# Substitutions in an antibody Fv against proteasome assembly chaperone 3

The target is proteasome assembly chaperone 3 from Leotiomycetes: MENQREIITKPIELSFPLPLAPETQVRVQLTIRAKYILLYLTTTSIGDTSVLPPLGSFVYALPDRINTTQTISTPLCQNEYSIDLTTRLAKIFARKSQKPVYVGNSISFASAGMGGTSEEEIEGLRMIVGTVMKEIDSHESSA

The starting Fv, numbered sequentially along each chain: VH: QITLKESGPTLVKPTQTLTLTCTVSGFSLTRYNDHWIRQPPGKALEWLGVINYAGITDYNAAFMSRLTITKDNSKNQVVLTMNNMDPVDTATYYCARSDGSSFYFDYWGQGTLVTVSS VL: DIQMTQSPSSLSASVGDRVTITCKASQDILAYLAWYQQKPGKAPKLLIYDAADRYTGVPDRFSGSGYGTDFTFTISSLQPEDIATYFCQQDYNIPFTFGQGTKLEIK

In silico complex, binder last:
């Protein structure tokens, strides 16, 4: 009989449009393993491109075992425009899963190369966190 | 040392335009969002609007017809302009910052009380 | 707009007591909830962000929990300097909104 753990180790791939910029797709690759979670996030335009996405930020976070209400994070690769979002995501998911979490993020919110409006960024972040939280919860229920 | 300081008039007559300046130090307005938040005496805080790191504004719909936020990154200044002031607009006005991915406020100015009366 | 309702509106407690304040959002805000302390005549001071993360330099006696619509702020052992009004704030959607506050007094 196949062990359910092997199914959980395969990457989950999702995509959805940004609610206020539907021409931009959020791409999610989520790997949930016994000892860690790996999350990659990027955006692509509708019509897709073969060009590799730009290097974003990559952050490692884990729950603080001494101060149980805290998380510890360490940037492994920093991009000025994405490091804060990447750090926030890594800490949120580390607290939720109680596992080490790695987040790679090169999301670009839809405004002409200047970043998004605050509302676009809020809506995008809200959808990303909600979607990934749902997948983590589903993983825990099916273990 | 991270600081924000509000400056401007403390007394404004009804119908006049309020102009407040937030002067920041210890961080760059190209990396952080700057918000205006007010607190009427004895009441809850009210968020007015933001100018983000890229210079894009978002306003509370309740105020957006009267409200303009601008900034000058080189002068470390953010300016709030609020037209057609009314006695109900009497409040302490704060500027506050958030990082580029969040909208909770880690540093606040001391606030300035603006009284609107004839 | 997302309404933030705090309970209680005021409370009195003794030094050393455990104090609990609740905040309820009118819709699901995930974990996008911050807690502030405001002392008389001063600006608010950030204590907790993302529902449970303690801001740098904030004493361990302050903690937060919750997800979705129901959030809790706790002072594990009340100190004399904790006299203040405490506010929750959602950063889930514009306009960002605050609870009405909980005034904390020492007996």
């Amino acid at each position: 009989m196949e062990n359910q753990r092997e199914i959980i180790t395969k990457p989950i791939e999702l995509s959805f449009p940004l609610p206020l910029a539907p021409e931009t797709q959020v791409r999610v690759q989520l790997t949930i393993r016994a000892k860690y979670i790996l999350l990659y996030l990027t955006t692509t335009s509708i019509g897709d491109t073969s060009v590799l996405p730009p290097l974003g930020s990559f952050v490692y976070a884990l729950p603080d075992r001494i101060n149980t209400t805290q998380t510890i994070s360490t940037p492994l690769c920093q991009n000025e425009y994405s490091i804060d979002l990447t750090t926030r995501l890594a800490k949120i998911f580390a607290r939720k899963s109680q596992k080490p979490v790695y987040v790679g993020n090169s999301i670009s919110f839809a405004s002409a190369g200047m970043g998004g409006t605050s509302e676009e960024e809020i809506e995008g972040l809200r959808m990303i966190v909600g979607t990934v939280m749902k997948e983590i919860d589903s993983h825990e229920s099916s273990a | 040392q991270i600081t924000l300081k509000e400056s401007g008039p403390t007394l404004v007559k009804p119908t006049q335009t309020l102009t407040l300046t937030c002067t920041v130090s210890g961080f760059s307005l190209t990396r952080y969002n700057d918000h205006w938040i007010r607190q009427p005496p004895g009441k809850a805080l009210e968020w007015l609007g933001v100018i983000n790191y890229a210079g894009i504004t978002d306003y509370n719909a309740a105020f957006m017809s009267r409200l303009t936020i601008t900034k000058d990154n080189s002068k470390n200044q953010v300016v709030l302009t609020m037209n057609n002031m009314d006695p109900v607009d009497t409040a302490t006005y704060y500027c506050a910052r958030s990082d580029g991915s969040s909208f909770y406020f880690d540093y606040w100015g001391q606030g300035t009380l603006v009284t609107v009366s004839s | 707009d997302i309404q933030m309702t705090q309970s209680p509106s005021s409370l009195s407690a003794s030094v050393g007591d455990r104090v609990t304040i609740t905040c309820k959002a009118s819709q699901d805000i995930l974990a996008y909830l911050a807690w502030y302390q405001q002392k008389p005549g001063k600006a608010p001071k950030l204590l907790i962000y993302d529902a449970a993360d303690r801001y740098t330099g904030v004493p361990d006696r302050f903690s937060g929990s919750g997800y979705g619509t129901d959030f809790t702020f706790t002072i594990s052992s009340l100190q004399p300097e904790d006299i203040a009004t405490y506010f929750c704030q959602q950063d889930y959607n514009i306009p960002f909104t605050f609870g009405q506050g909980t005034k904390l007094e020492i007996k």

All structures and binding effects described here are predicted by computation, and none has been measured.

## Around target S118 and E119

Step 1 is heavy-chain D58N. The aspartate hydrogen-bonds to the side chain and backbone of target S118, but lies near the like charge of E119. Does the substitution damage the interface?

Yes, predicted binding suffers, and D58 stays. The variant cannot be placed reliably on the target, so no contacts explain why removing an apparent repulsion does harm.

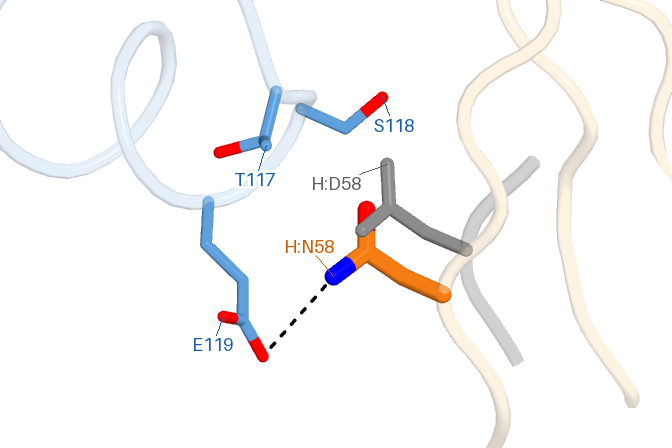
Heavy-chain D58N beside target T117, S118 and E119, with the old side chain gray, the new one orange and the target's residues blue. These views use one predicted model apiece and draw its polar contacts as dashes; some don't hold up in repeat predictions, and the text doesn't count them.

Light-chain I94 rests against target E119 and I122. Is the binder improved by I94T?

It appears not; modelled binding worsens, and I94 is retained. The variant's pose is uncertain, but a smaller, more polar threonine probably covers target I122 less well.

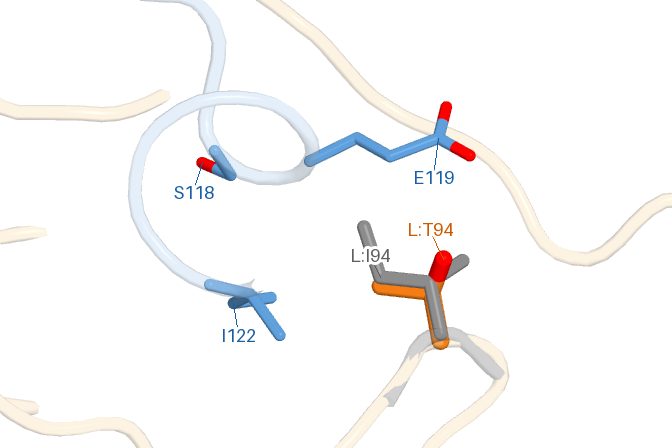
Light-chain I94T, laid onto the earlier design's pose, with target S118, E119 and I122.

## Between target R88 and R126

Light-chain Y32, in CDR-L1, lies against target R88 and L125. Is Y32E likely to reinforce the interaction?

No, it is predicted to undermine it, and is dropped. No dependable pose emerges. Glutamate could in principle pair with arginine, but this site may need a ring to cover leucine and the arginine's flat face.

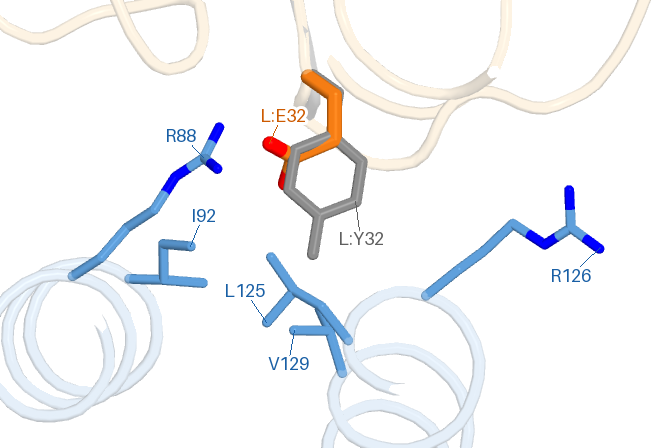
Light-chain Y32E, laid onto the earlier design's pose, with target R88, I92, L125, R126 and V129.

Light-chain Y92, in CDR-L3, leans on target R126 and hydrogen-bonds to it. Would Y92A harm the interface?

No, predicted binding benefits greatly, making this the best design so far. Alanine only grazes target I122 and R126, while light-chain L30 and Y32 gain contact with R126. Removing the bulky ring may let that arginine settle against CDR-L1.

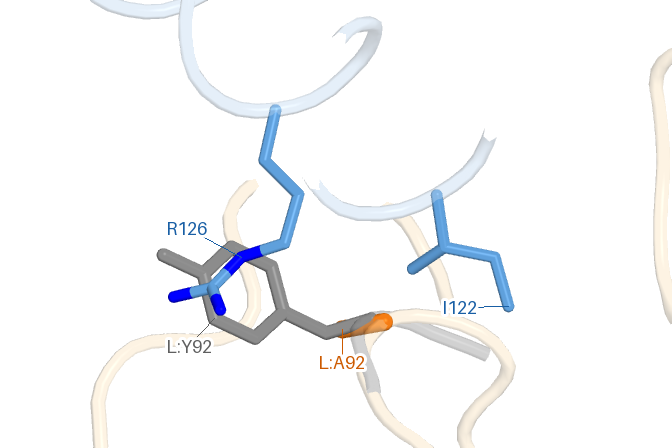
Light-chain Y92A with target I122 and R126.

Next door, light-chain N93 makes only glancing contact with target I122, E123 and R126. Does N93Q improve the binder?

It appears so; computed binding improves, and Q93 joins A92 in the best design so far. Glutamine brushes the same residues just as lightly, and light-chain Y32 loses contact with target L125, so the contacts do not explain the gain.

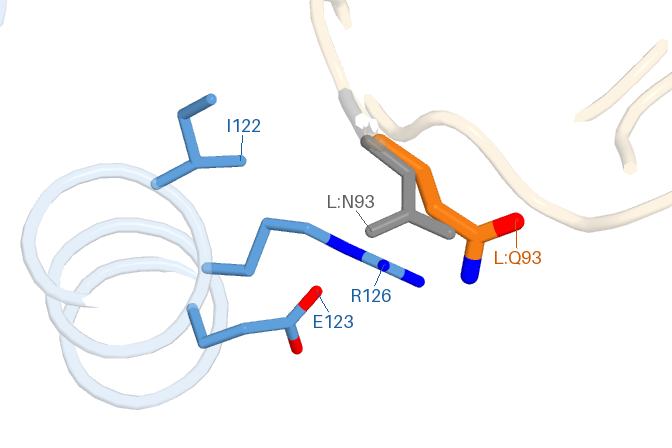
Light-chain N93Q with target I122, E123 and R126.

## The heavy-chain loops and the CDR-L2 edge

Heavy-chain I56, in CDR-H2, sits on the target loop at G115, G116 and T117. Is I56K likely to strengthen the interaction?

No, it is expected to leave it about as is, and I56 stays. Lysine still reaches target G116 and T117, and heavy-chain D58 gains contact with target E119. Lysine's hydrocarbon stem probably stands in for isoleucine.

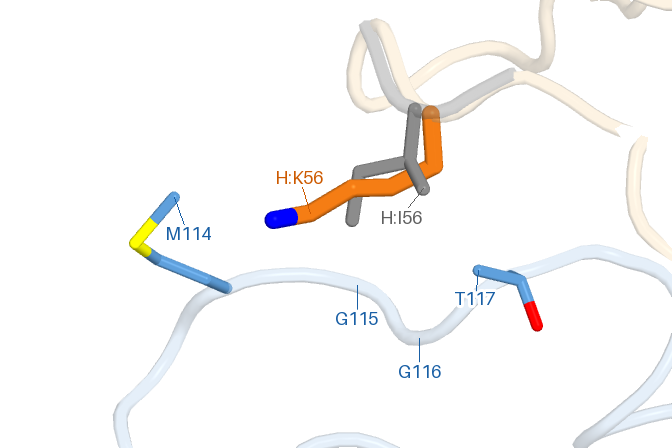
Heavy-chain I56K with target M114, G115, G116 and T117.

Heavy-chain S101, in CDR-H3, touches target L85 and hydrogen-bonds through its own backbone to target R88. Does S101H damage the interface?

No, predicted binding holds, though the substitution is not carried forward. Histidine keeps the backbone bond and trades the L85 contact for a hydrogen bond to target E121, perhaps an even exchange.

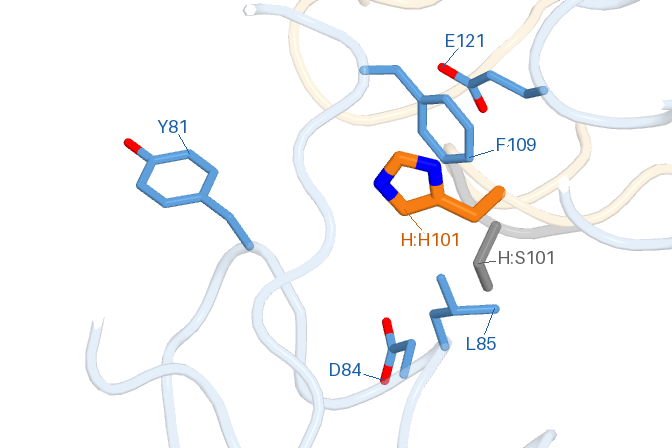
Heavy-chain S101H with target Y81, D84, L85, F109 and E121.

Step 8 is light-chain D53L, at an aspartate that forms a salt bridge with target R95. Is the binder better for it?

It appears not; modelled binding is about the same, and D53 remains. Leucine lies against target Q70 and K91, while heavy-chain G100 and S101 gain hydrogen bonds to target D84 and heavy-chain S102 meets target R88. These additions may offset the lost salt bridge.

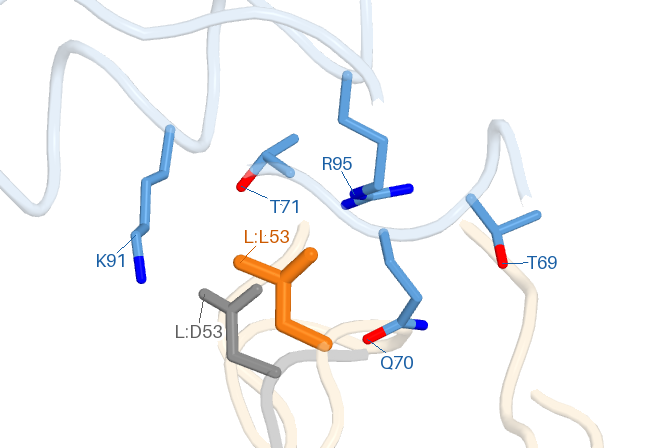
Light-chain D53L with target T69, Q70, T71, K91 and R95.

Heavy-chain D58 now touches target S118 and hydrogen-bonds to the backbone of S118 and E119, still near the latter's negative charge. Would D58S reinforce the interaction?

No, the prediction is little changed, and D58 is kept. Serine hydrogen-bonds to target E119, and light-chain Y32 regains target L125. A negative charge therefore seems dispensable here, although asparagine fares poorly in the starting design.

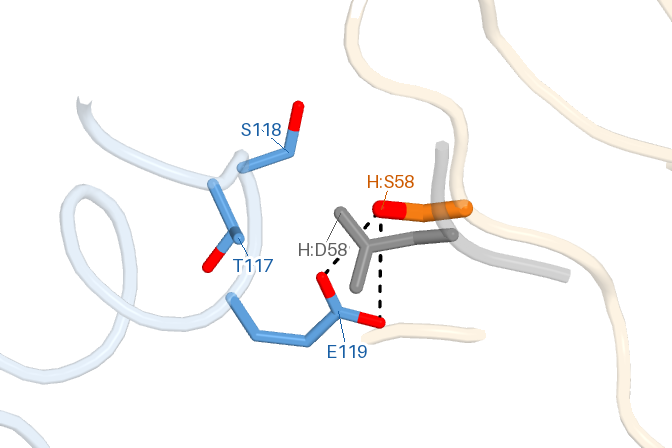
Heavy-chain D58S with target T117, S118 and E119.

Step 10 is heavy-chain N52L/D58N. N52 hydrogen-bonds to the backbone of target G116, and D58 to that of target S118 and E119. Does the pair damage the interface?

Yes, predicted binding suffers severely, and neither substitution is kept. There is no trustworthy pose to inspect. Leucine's side chain cannot hydrogen-bond, which may compound the harm seen with D58N alone, but this step cannot apportion the loss.

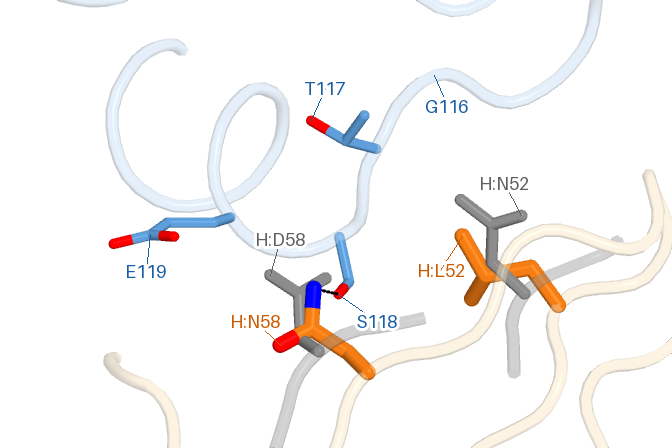
Heavy-chain N52L/D58N with target G116, T117, S118 and E119.

## The target helices carrying I122 and R95

Heavy-chain F103 presses against target S118 and I122. Is the binder improved by F103M?

It appears not; computed binding hardly changes, and F103 stays. Methionine covers the same residues, though light-chain I94 loses touch with target S118. A sizeable nonpolar side chain seems sufficient, with or without a ring.

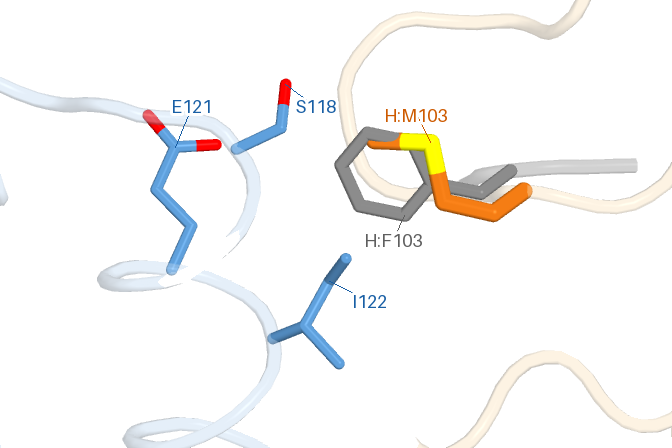
Heavy-chain F103M with target S118, E121 and I122.

In the best design so far, light-chain A92 hydrogen-bonds to target R126 through its own backbone. Is the reversal A92Y likely to reinforce the interaction?

No, it is predicted to weaken it, so A92 remains. Tyrosine again touches and hydrogen-bonds to target R126, which also bonds to light-chain Q93, and heavy-chain S101 and S102 gain contacts with target D84 and R88, respectively. However, light-chain Y32 loses target R126, and light-chain Y67 loses target M133. As in step 4, a large residue here seems to cost its neighbours more than it contributes.

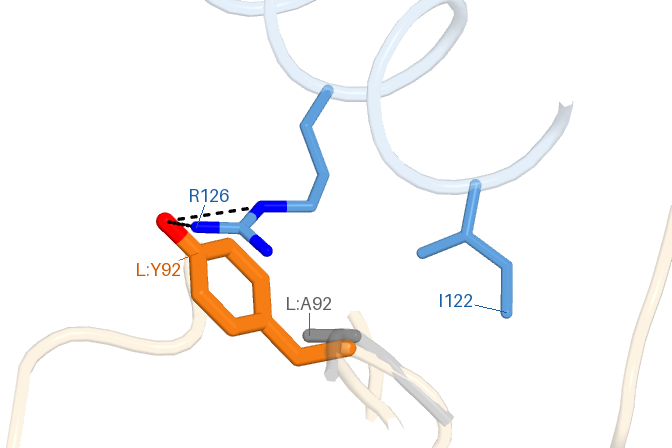
Light-chain A92Y with target I122 and R126.

Light-chain D53 still holds its salt bridge with target R95. Would D53Y hurt the interface?

Yes, binding is expected to suffer, and D53 is retained. Tyrosine spreads over target Q70, T71, K91 and R95, hydrogen-bonding to T71 and the K91 backbone. Since leucine is tolerated, the lost charge alone is an unlikely cause. The ring may fit awkwardly, though the contacts do not show this.

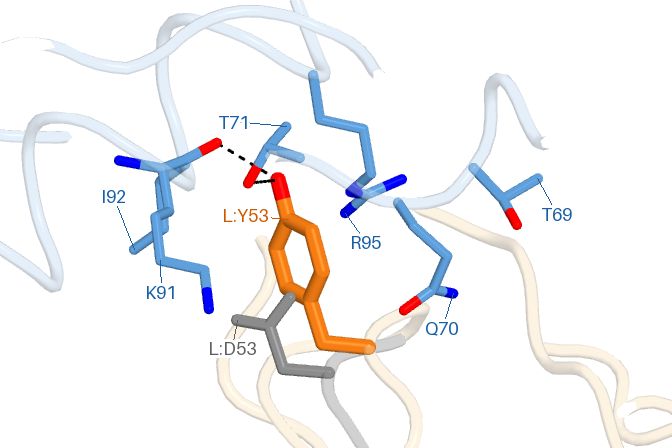
Light-chain D53Y with target Q70, T71, K91 and R95 among the residues drawn.

Step 14 combines heavy-chain N33R with light-chain Y32F. The asparagine has no consistent contact with the target, while the tyrosine lies against target R88 and R126. Does the combination improve the binder?

It appears so; predicted binding improves, and both enter the best design so far. Arginine hydrogen-bonds to target S118 and forms a salt bridge with E121, while phenylalanine contacts target R88, L125, R126 and V129. A long cation plausibly suits the glutamate, and a ring without a hydroxyl the nonpolar patch, but neither can be credited alone.

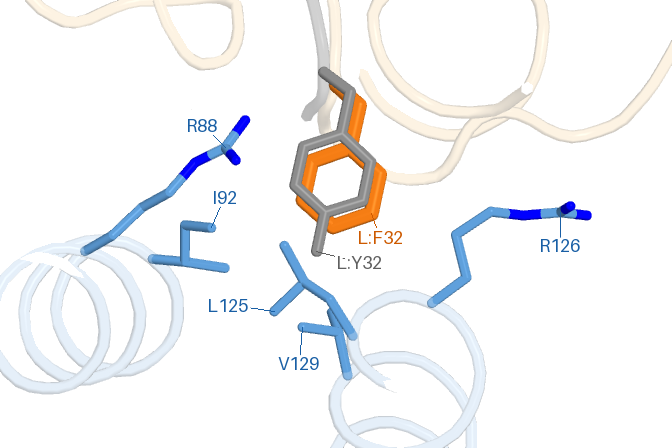
Light-chain Y32F with target R88, I92, L125, R126 and V129.

Heavy-chain I56 now rests on target T117, and light-chain I94 on target S118, E119 and I122. Is the interaction likely to be reinforced by heavy-chain I56K together with light-chain I94L?

No, modelled binding stays about level, and neither is adopted. Lysine keeps target T117, leucine keeps target E119 and I122, and light-chain Q93 gains a hydrogen bond to target R126. Leucine may preserve nonpolar cover that threonine cannot.

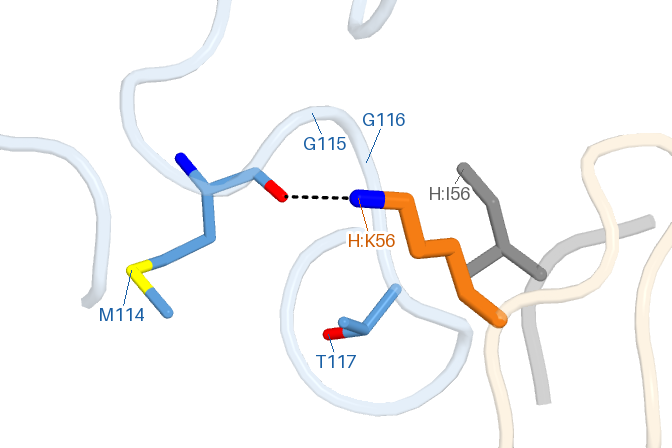
Heavy-chain I56K beside target M114, G115, G116 and T117.

## The whole interface

The best design overall carries heavy-chain N33R and light-chain Y32F/Y92A/N93Q. It is predicted to bind far better than the start, with a confidently modelled interface.

Its sequence is: VH: QITLKESGPTLVKPTQTLTLTCTVSGFSLTRYRDHWIRQPPGKALEWLGVINYAGITDYNAAFMSRLTITKDNSKNQVVLTMNNMDPVDTATYYCARSDGSSFYFDYWGQGTLVTVSS VL: DIQMTQSPSSLSASVGDRVTITCKASQDILAFLAWYQQKPGKAPKLLIYDAADRYTGVPDRFSGSGYGTDFTFTISSLQPEDIATYFCQQDAQIPFTFGQGTKLEIK

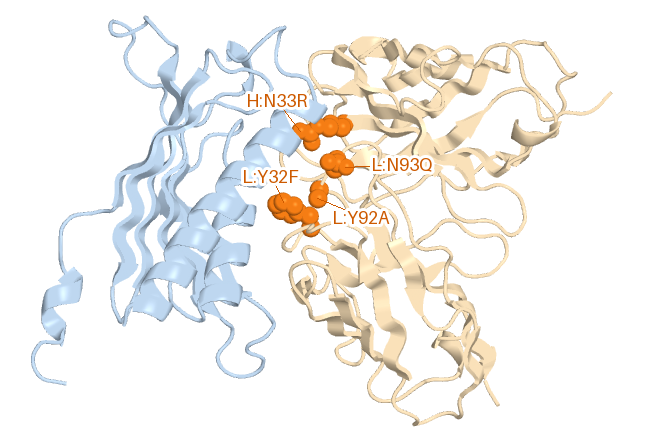
The whole final complex, with the target pale blue, the binder pale orange and the side chains that differ from the start as orange spheres.

The predictions favor nonpolar cover for the target helix bearing I122, L125 and V129: an aromatic ring at light-chain 32, isoleucine or leucine at light-chain 94, and phenylalanine or methionine at heavy-chain 103. Beside target R126, they prefer a small alanine at light-chain 92, the largest single gain, and glutamine at light-chain 93.

Around that patch, they favor polar partners. Heavy-chain N52 and D58 bond to the target backbone at G116, S118 and E119, with serine acceptable at 58. Heavy-chain R33, assessed only alongside light-chain F32, pairs with target E121. Light-chain D50 and D91 form salt bridges with target R88, though neither is varied. Light-chain D53 pairs with target R95 but can give way to leucine, and heavy-chain 56 and 101 tolerate lysine and histidine, respectively.

The predictions disfavor tyrosine at light-chain 53 or 92, glutamate at light-chain 32, threonine at light-chain 94, and heavy-chain D58N, especially in the pair N52L/D58N. Against this target, a side chain that makes more contacts does not necessarily bring better predicted binding.